Researcher: The target is a FadR/GntR family transcriptional regulator from Pseudomonadota, and the sequence may be just one domain of it. This is a family of bacterial proteins that bind DNA to control genes. The binder is a nanobody. Both chains are numbered sequentially.

Target sequence: NRGSLSDTVYEALHELITTGAFAENSRLPSENDLALEYKVSRPVLRQALSRLRNEGLVESRQGSGSFVSRRATGSISFG
Starting nanobody: QVQLVESGGGLVQAGGSLRLSCAASGRTSRINNMAWFRQAPGKEREFVAAVEKSGNTEYADSVKGRFTISRDNAKNTVFLQMNSLKPEDTAVYYCAAAPGILSLRNSMFYAYWGQGTQVTVSS

Computed backbone of the complex, before any changes:
């Protein structure tokens, strides 16, 4: 449960991305909006996003925010 | 990987009742949130009610006291008992599901959706 808030947010976002609810190459809501919707602090939200970014599911585009990555399976698989 | 199928919609007179069902199939072990949303012609989809696997529930103000959401975790089925129906309850009702325990009211955070079932309340 502790530290699990970030894990919970990560799992929820991961599912939205992998099911296609958040489409490939689409813009994610802002970090502030996501933190409000998930009722977590922005650091907790950023930790979840960092994990998704490290896994290649999310990418940051300077000045434009965060996006669902376009490729996903071109290199290494993930679940 | 999860399929949701709604049933129980139909035509009913104002003041009447209907019971909607939504059965989840597929990889359902991770589903935690199940919810009903509705959309009337020309309007945005709106939250109706949600229930967590734990049994915790939430309702839109417009239906509180008239609608009851419940679920059968063993059958991965959620129900919406709709009493004292009004013409403004007329809409397509959608079942939705999500794996996380997060915002219950916001449709953008539900990963799985049913096809919808029509409810029409005549005056």
């Amino acid at each position: 449960n502790r530290g699990s808030l970030s894990d919970t947010v990560y799992e929820a976002l991961h599912e939205l991305i992998t099911t296609g609810a958040f489409a490939e190459n689409s813009r994610l809501p802002s970090e502030n909006d996501l933190a409000l919707e998930y009722k977590v602090s922005r650091p907790v939200l950023r930790q979840a996003l960092s994990r998704l970014r490290n896994e290649g599911l999310v990418e940051s585009r300077q000045g434009s925010g965060s996006f669902v990555s376009r490729r996903a399976t071109g290199s290494i698989s993930f679940g | 990987q999860v399929q949701l199928v709604e049933s129980g919609g139909g035509l009913v007179q104002a003041g009447g009742s209907l019971r909607l069902s939504c059965a989840a199939s597929g990889r359902t072990s991770r589903i935690n949130n199940m919810a009903w949303f509705r959309q009337a012609p020309g309007k945005e989809r709106e939250f109706v009610a949600a229930v967590e696997k734990s049994g915790n529930t939430e309702y839109a103000d417009s239906v509180k006291g008239r609608f009851t959401i419940s679920r059968d975790n063993a059958k991965n089925t959620v129900f919406l008992q709709m009493n004292s129906l009004k013409p403004e309850d007329t809409a397509v009702y959608y079942c939705a599901a999500a794996p996380g325990i997060l915002s219950l009211r916001n449709s953008m955070f539900y990963a799985y959706w049913g096809q919808g079932t029509q409810v029409t309340v005549s005056s």

What does the site on the target look like?

Modeller: It is mostly helical. Leu5, Thr8, Val9, Ala12, Glu15, Leu16, Thr19, Asp33, Leu34, Glu37 and Tyr38 sit in helices, while Ala21, Phe22, Pro29, Lys39 and Val40 sit in loops. So greasy patches lie beside acidic residues, with one lysine nearby. All structures and effects here are computed from modelled interfaces; none is measured in an experiment. For the starting nanobody, the model finds no placement it can trust.

Researcher: The starting nanobody is the first baseline, then. What does R30K/G100Y do, with one substitution in CDR1 and one in CDR3?

Modeller: The pair is predicted to be beneficial, and it becomes the baseline. There are no trustworthy earlier contacts to compare. In the new pose, the binder's Lys30 forms a salt bridge with target Glu15, and its Tyr100 lies against target Tyr38 and Lys39, with a hydrogen bond to Lys39. Opposite charges and a large aromatic plausibly help, but the two substitutions arrive together, so neither can be credited alone.

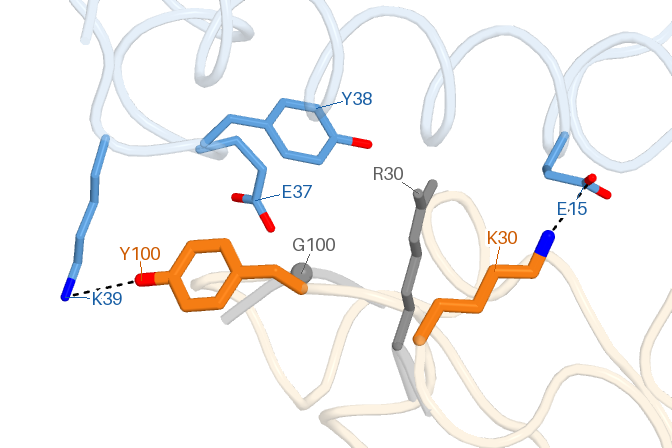
Close-up of R30K/G100Y, with the old binder laid onto the new pose: old side chains are gray, new ones orange, and target residues Glu15, Glu37, Tyr38 and Lys39 blue. These views use one predicted model apiece and draw its polar contacts as dashes; the text follows the consensus of the predictions, so the two can differ.

Researcher: Phe109, also in CDR3, sits against target Phe22, Pro29, Leu34 and Glu37. What about F109T?

Modeller: This substitution is predicted to be strongly deleterious, and the baseline stays. The model no longer settles on any placement for the nanobody. Threonine is smaller and more polar than phenylalanine, so it probably cannot fill the same greasy patch.

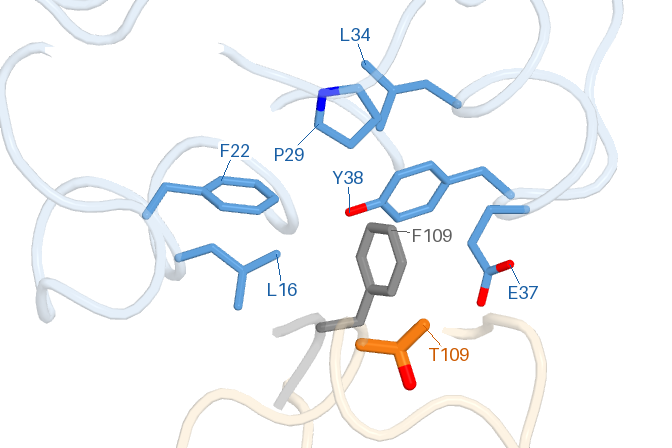
Close-up of F109T, with target residues Leu16, Phe22, Pro29, Leu34, Glu37 and Tyr38.

Researcher: Suppose position 109 stays greasy but loses its ring, and position 100 gains a charge: Y100R/F109L?

Modeller: That variant is predicted to be deleterious, so it is not carried forward. Arg100 leaves target Tyr38 and Lys39 for Thr8, and Leu109 keeps Glu37, adds Tyr38, but loses Phe22, Pro29 and Leu34. Elsewhere, the binder's Asn106 gains a hydrogen bond to Glu37 and Tyr112 gains contact with Thr19, which does not make up the difference. Losing two aromatic rings may be the cost, though the pair cannot be separated.

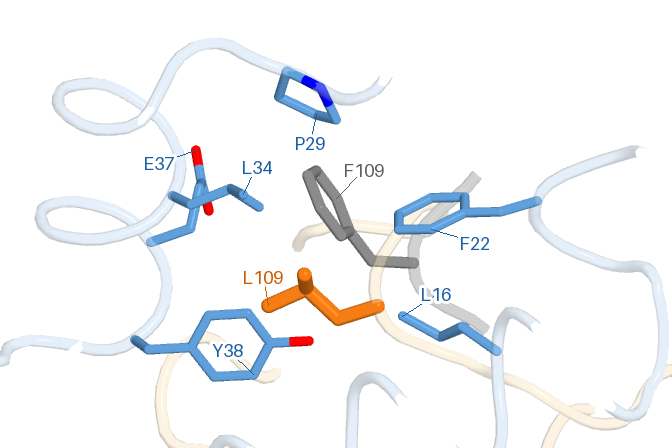
Close-up of F109L from the Y100R/F109L variant, with target residues Leu16, Phe22, Pro29, Leu34, Glu37 and Tyr38.

Researcher: Leu102 rests on target Glu37 and also hydrogen-bonds to it through its own backbone. Does L102Q matter?

Modeller: It is predicted to be neutral, and the baseline is unchanged. Gln102 keeps both the backbone hydrogen bonding and the contact with Glu37. The only listed loss is elsewhere, where Tyr100 no longer touches target Tyr38. Since a backbone bond does not depend directly on the side chain, a swap of this kind can plausibly pass unnoticed.

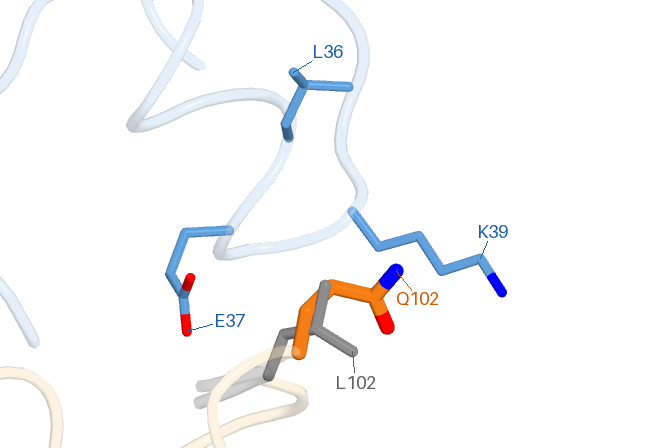
Close-up of L102Q, with target residues Leu36, Glu37 and Lys39.

Researcher: Tyr110 makes only slight contact with target Leu16 and Ala21. What happens with Y110P?

Modeller: Y110P is predicted to be strongly deleterious, and it is set aside. The predicted placement is lost altogether. So little contact was at stake that it cannot explain the fall. Proline restricts the backbone, so a disturbed loop is a reasonable guess.

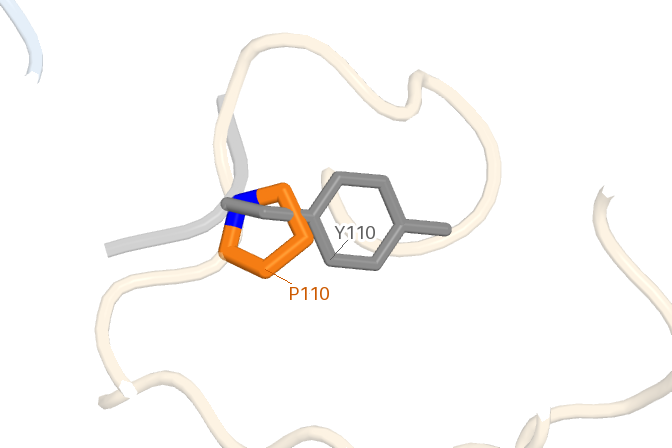
Close-up of Y110P, where no target residue is close enough to be drawn.

Researcher: Now three neighbours at once: I101G/L102H/S103K. Ile101 grazes target Glu37 and Tyr38, Leu102 lies on Glu37, and Ser103 hydrogen-bonds to Glu37.

Modeller: Together they are predicted to be beneficial, and the variant becomes the new baseline. The contacts do not explain why. Gly101 and Lys103 have no steady partner on the target, and His102 moves from Glu37 to Tyr38 and Lys39. The hydrogen bonds that residues 102 and 103 made to Glu37 disappear. The gain belongs to the trio until something separates its members.

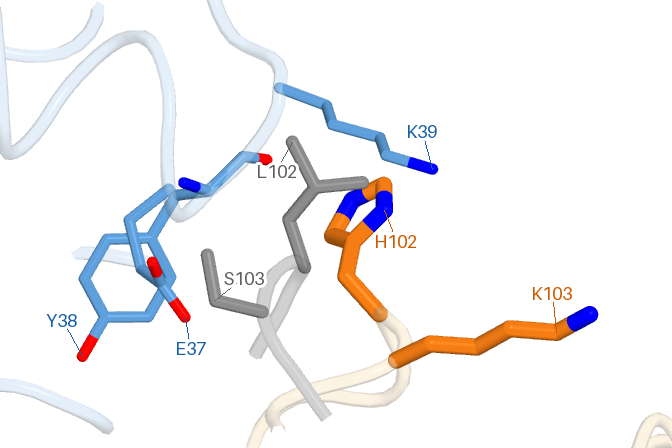
Close-up of L102H and S103K from the I101G/L102H/S103K variant, with the old binder laid onto the new pose and target residues Glu37, Tyr38 and Lys39.

Researcher: In this baseline, Leu104 touches target Glu37, Phe109 covers Phe22, Leu34, Glu37 and Tyr38, and Tyr112 contacts Glu15 and Thr19, with a hydrogen bond to Glu15. How does L104I/F109Y/Y112I fare?

Modeller: Badly: it is predicted to be strongly deleterious, with no dependable placement left. The baseline holds. Isoleucine at 112 cannot make a side-chain hydrogen bond to Glu15, which may contribute, but three substitutions change here and none can be blamed alone.

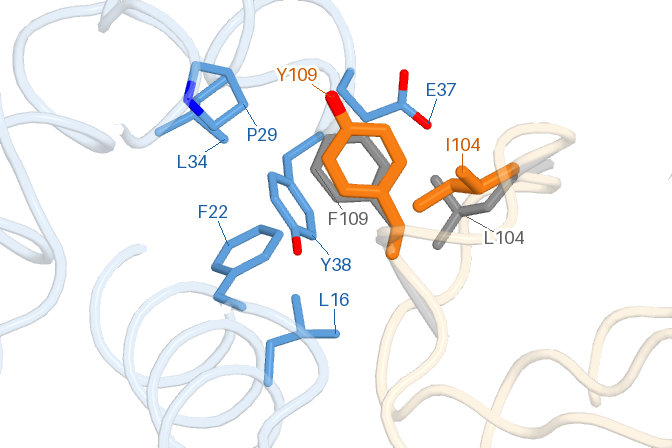
Close-up of L104I and F109Y from the L104I/F109Y/Y112I variant, laid onto the earlier design's pose, with target residues Leu16, Phe22, Pro29, Leu34, Glu37 and Tyr38.

Researcher: And F109E/Y112H, which touches two of the same positions?

Modeller: Again the prediction is strongly deleterious, the placement is lost, and the baseline stands. Glu109 would put a negative charge where Phe109 met greasy residues and target Glu37, so repulsion is a likely part of the problem. The share due to His112 is unknown.

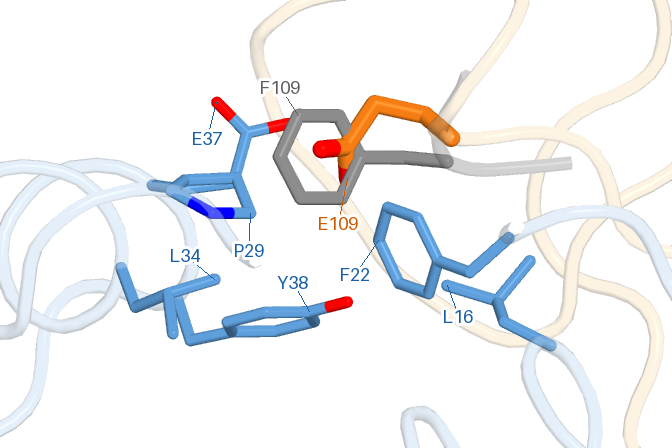
Close-up of F109E from the F109E/Y112H variant, with target residues Leu16, Phe22, Pro29, Leu34, Glu37 and Tyr38.

Researcher: Pro99 touches target Ala12, and Tyr100 now reaches Thr8, Val9 and Tyr38, with a hydrogen bond to the backbone of Tyr38. What of P99R/Y100T/F109L?

Modeller: This variant is predicted to be strongly deleterious and is dropped. Arg99 does gain salt bridges with target Glu11 and Glu15. However, Thr100 keeps only Tyr38, and Leu109 keeps only Glu37 and Tyr38. The new charge pairs apparently do not repay the lost aromatic contacts, although the three effects remain mixed.

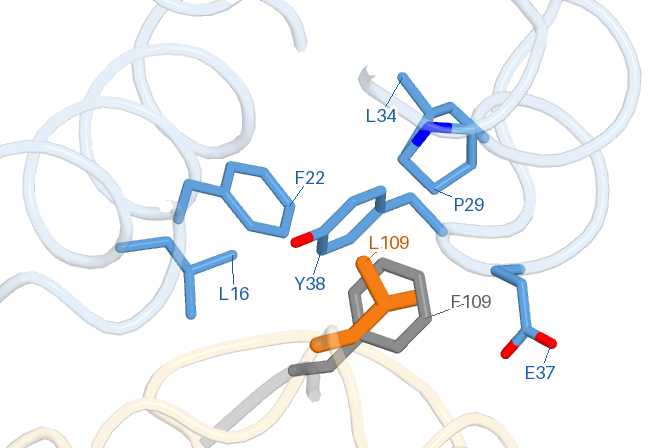
Close-up of F109L from the P99R/Y100T/F109L variant, with target residues Leu16, Phe22, Pro29, Leu34, Glu37 and Tyr38.

Researcher: Lys30 has no steady partner in the current baseline, and Ala111 rests on target Leu16. What does K30H/A111Y do?

Modeller: It is predicted to be strongly deleterious, and the model loses the placement. The baseline remains. Tyrosine is much bulkier than alanine and may not fit beside Leu16, but His30 changes at the same time, so this is only a suspicion.

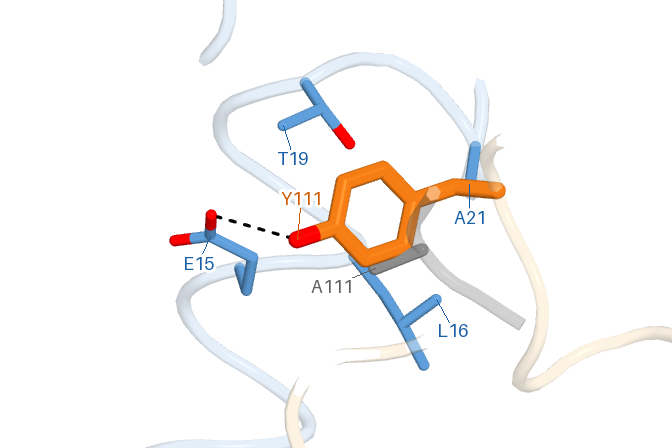
Close-up of A111Y from the K30H/A111Y variant, with target residues Glu15, Leu16, Thr19 and Ala21.

Researcher: What if positions 100 and 109 both become leucine and 112 becomes charged: Y100L/F109L/Y112R?

Modeller: The outcome is predicted to be deleterious, and nothing is carried forward. Leu100 still touches target Thr8 and Tyr38 and adds Ala12, but loses Val9 and the hydrogen bond to the backbone of Tyr38. Leu109 gives up Phe22 and Leu34. Arg112 forms a salt bridge with Glu15 but drops Thr19, while Asn106 gains Glu37 and Met108 loses Pro29. Leucine is greasy but not aromatic, which may be why it falls short.

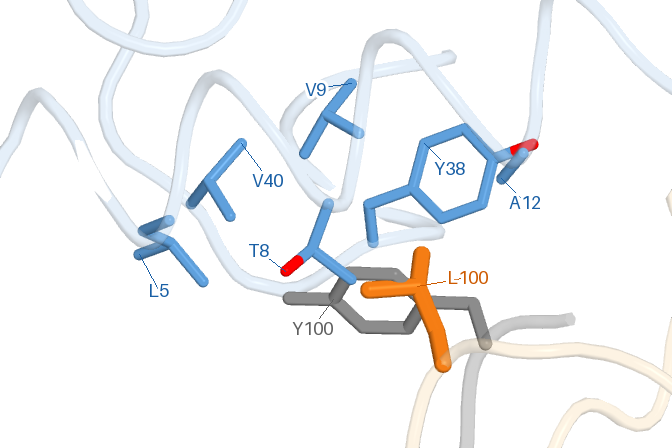
Close-up of Y100L from the Y100L/F109L/Y112R variant, with target residues Leu5, Thr8, Val9, Ala12, Tyr38 and Val40.

Researcher: His102 sits against target Tyr38 and Lys39. Does H102L, which restores the original residue there, change anything?

Modeller: Yes, it is predicted to be beneficial, and it becomes the baseline, with Gly101 and Lys103 kept. Leu102 stays on Lys39, adds a backbone hydrogen bond to it, and leaves Tyr38. As a single substitution, it shows that histidine is not what made the earlier trio favorable. The small shift in contacts only partly accounts for the gain.

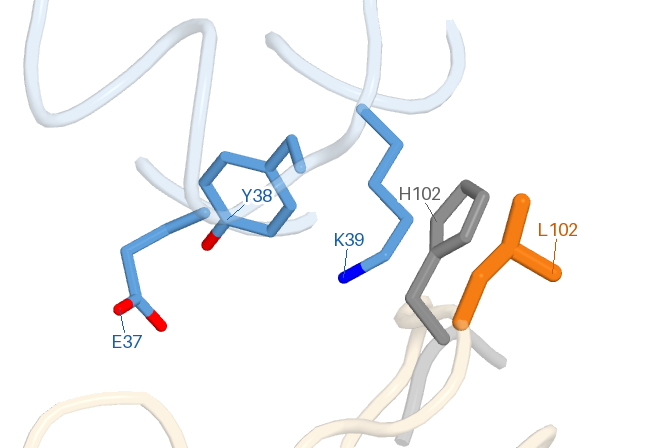
Close-up of H102L, with target residues Glu37, Tyr38 and Lys39.

Researcher: Next is A98G/K103A/F109Y. Ala98 has no steady contact, Lys103 only brushes target Lys39, and Phe109 is in its usual patch.

Modeller: The trio is predicted to be neutral, so the baseline stays. Tyr109 keeps target Phe22 and Glu37 but loses Leu34 and Tyr38. Pro99 gains Leu16 and Ala111 gains Thr19, while Tyr100 loses Leu5 and Leu102 loses its backbone bond to Lys39. Gains and losses may roughly cancel. Tyrosine keeps the ring that threonine, leucine and glutamate lack.

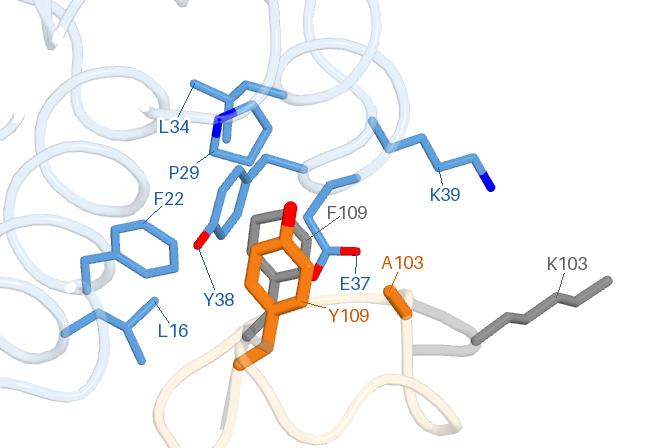
Close-up of K103A and F109Y from the A98G/K103A/F109Y variant, with target residues Leu16, Phe22, Pro29, Leu34, Glu37, Tyr38 and Lys39.

Researcher: Keep K103A and F109Y, leave Ala98 alone, and change CDR2 instead: E58D/K103A/F109Y?

Modeller: This version is predicted to be beneficial and becomes the baseline. Tyr109 now covers target Phe22, Pro29, Leu34, Glu37 and Tyr38, a fuller set than Phe109 had. Tyr100 gains Ala12 but loses Leu5, and the backbone bond from Leu102 to Lys39 goes. Position 58 has no steady target contact before or after. Whether E58D helps, or A98G was holding the other variant back, is unresolved.

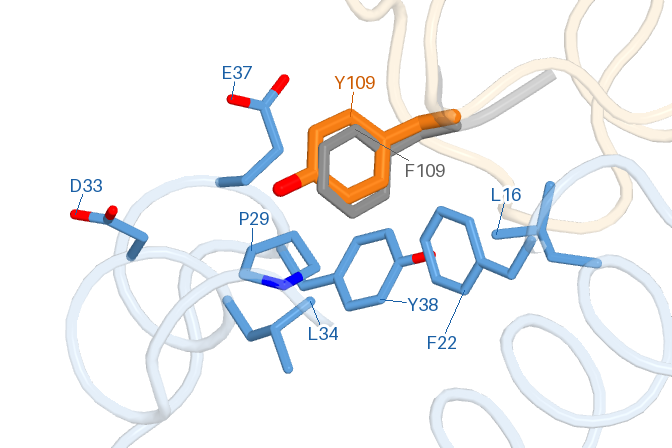
Close-up of F109Y from the E58D/K103A/F109Y variant, with target residues Phe22, Pro29, Asp33, Leu34, Glu37 and Tyr38 among those drawn.

Researcher: What about Y100R/R105N/A111V? Tyr100 is well buried in contacts, whereas Arg105 and Ala111 touch the target only lightly.

Modeller: It is predicted to be strongly deleterious, and the placement is lost, so the baseline is kept. The largest contact at risk is Tyr100, which held target Thr8, Val9, Ala12 and Tyr38. Replacing its ring with a charged chain is a plausible cause, but the other two substitutions are not cleared.

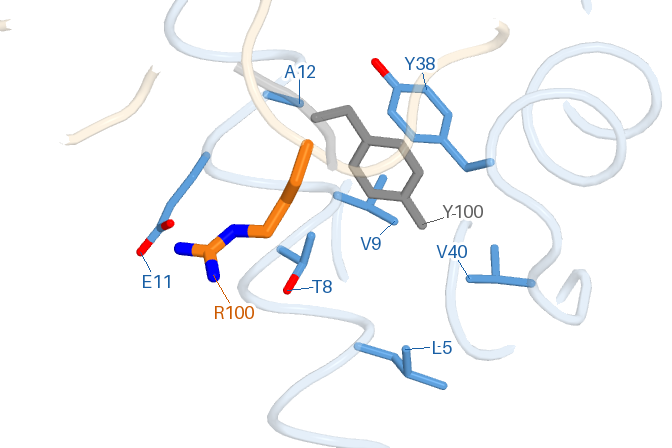
Close-up of Y100R from the Y100R/R105N/A111V variant, with target residues Leu5, Thr8, Val9, Glu11, Ala12, Tyr38 and Val40.

Researcher: Gly101 has no steady contact. Would G101I, a return to the starting residue, make use of that space?

Modeller: It does find a contact, with target Leu5, yet it is predicted to be strongly deleterious. The baseline stays. Ala111 also gains Glu15, while Lys30 loses its contact with Glu15. A bulky side chain at 101 probably does not suit the loop as it now stands, and because this is a single substitution, the preference for glycine here is clear.

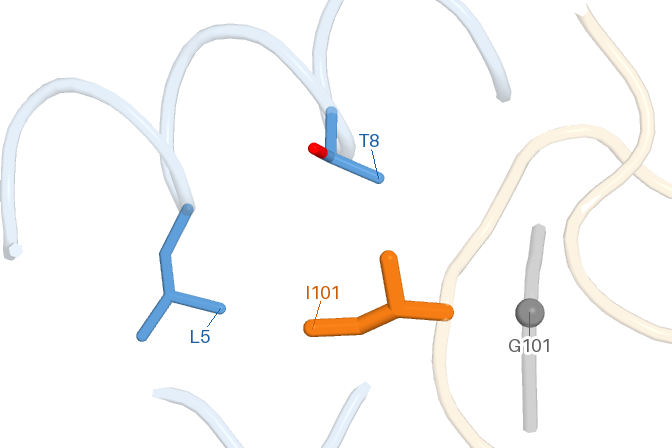
Close-up of G101I, with target residues Leu5 and Thr8.

Researcher: Lys30 now has its salt bridge with target Glu15 again. What does K30I/Y100G do?

Modeller: The pair is predicted to be strongly deleterious, and the baseline is retained. Ile30 still touches Glu15 but has no charge to pair with it, although the binder's Arg27 picks up a salt bridge there. Gly100 merely grazes Ala12 and Tyr38, and Leu104 loses Glu37. Losing the Tyr100 side chain looks costly, but the pair does not isolate it.

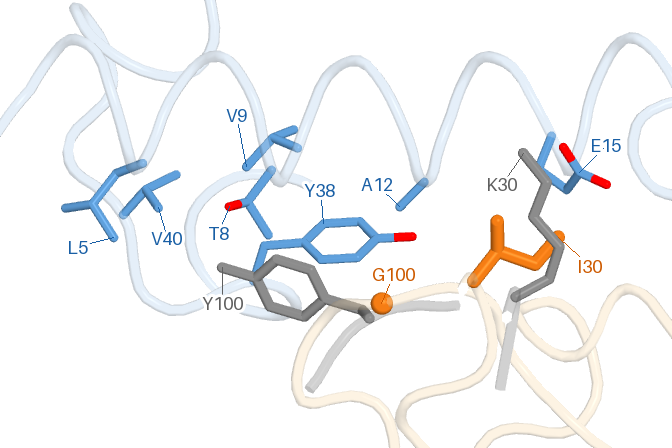
Close-up of K30I/Y100G, with target residues Leu5, Thr8, Val9, Ala12, Glu15, Tyr38 and Val40.

Researcher: So which design stands as the overall best?

Modeller: The E58D/K103A/F109Y variant, built on the earlier gains. It is predicted to be far better than the start, with a confident modelled interface. Relative to the start it carries R30K, E58D, G100Y, I101G, S103A and F109Y.

Best design: QVQLVESGGGLVQAGGSLRLSCAASGRTSKINNMAWFRQAPGKEREFVAAVEKSGNTDYADSVKGRFTISRDNAKNTVFLQMNSLKPEDTAVYYCAAAPYGLALRNSMYYAYWGQGTQVTVSS

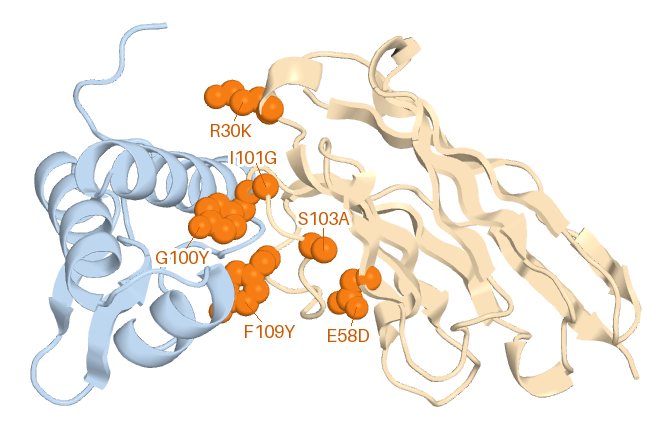
The whole final complex, with the target pale blue, the binder pale orange, and side chains that differ from the start shown as orange spheres.

Researcher: What does this target want from a binder?

Modeller: The predictions favor a CDR3 with aromatic anchors. Position 109 wants phenylalanine or tyrosine against target Phe22, Leu34 and Glu37. Threonine alone fails there, and leucine and glutamate appear only in losing combinations. Position 100 favors tyrosine, reaching Thr8, Val9, Ala12 and Tyr38; arginine, threonine, leucine and glycine all do worse, though always alongside other changes. Tyr112, near Glu15 and Thr19, also looks worth keeping, with the same caveat.

Around these anchors, glycine is favored at 101 and leucine over histidine at 102, both shown by single substitutions. Lysine at 30 suits the acidic Glu15, but it was never tested alone. Alanine at 103 is acceptable, and the role of aspartate at 58 is open.

What to avoid is proline at 110, and probably bulk at 111 or a negative charge at 109. Nor should a new contact be trusted by itself: Arg99 and Arg112 gain salt bridges, and Ile101 gains a greasy contact, in variants that are all predicted to be worse.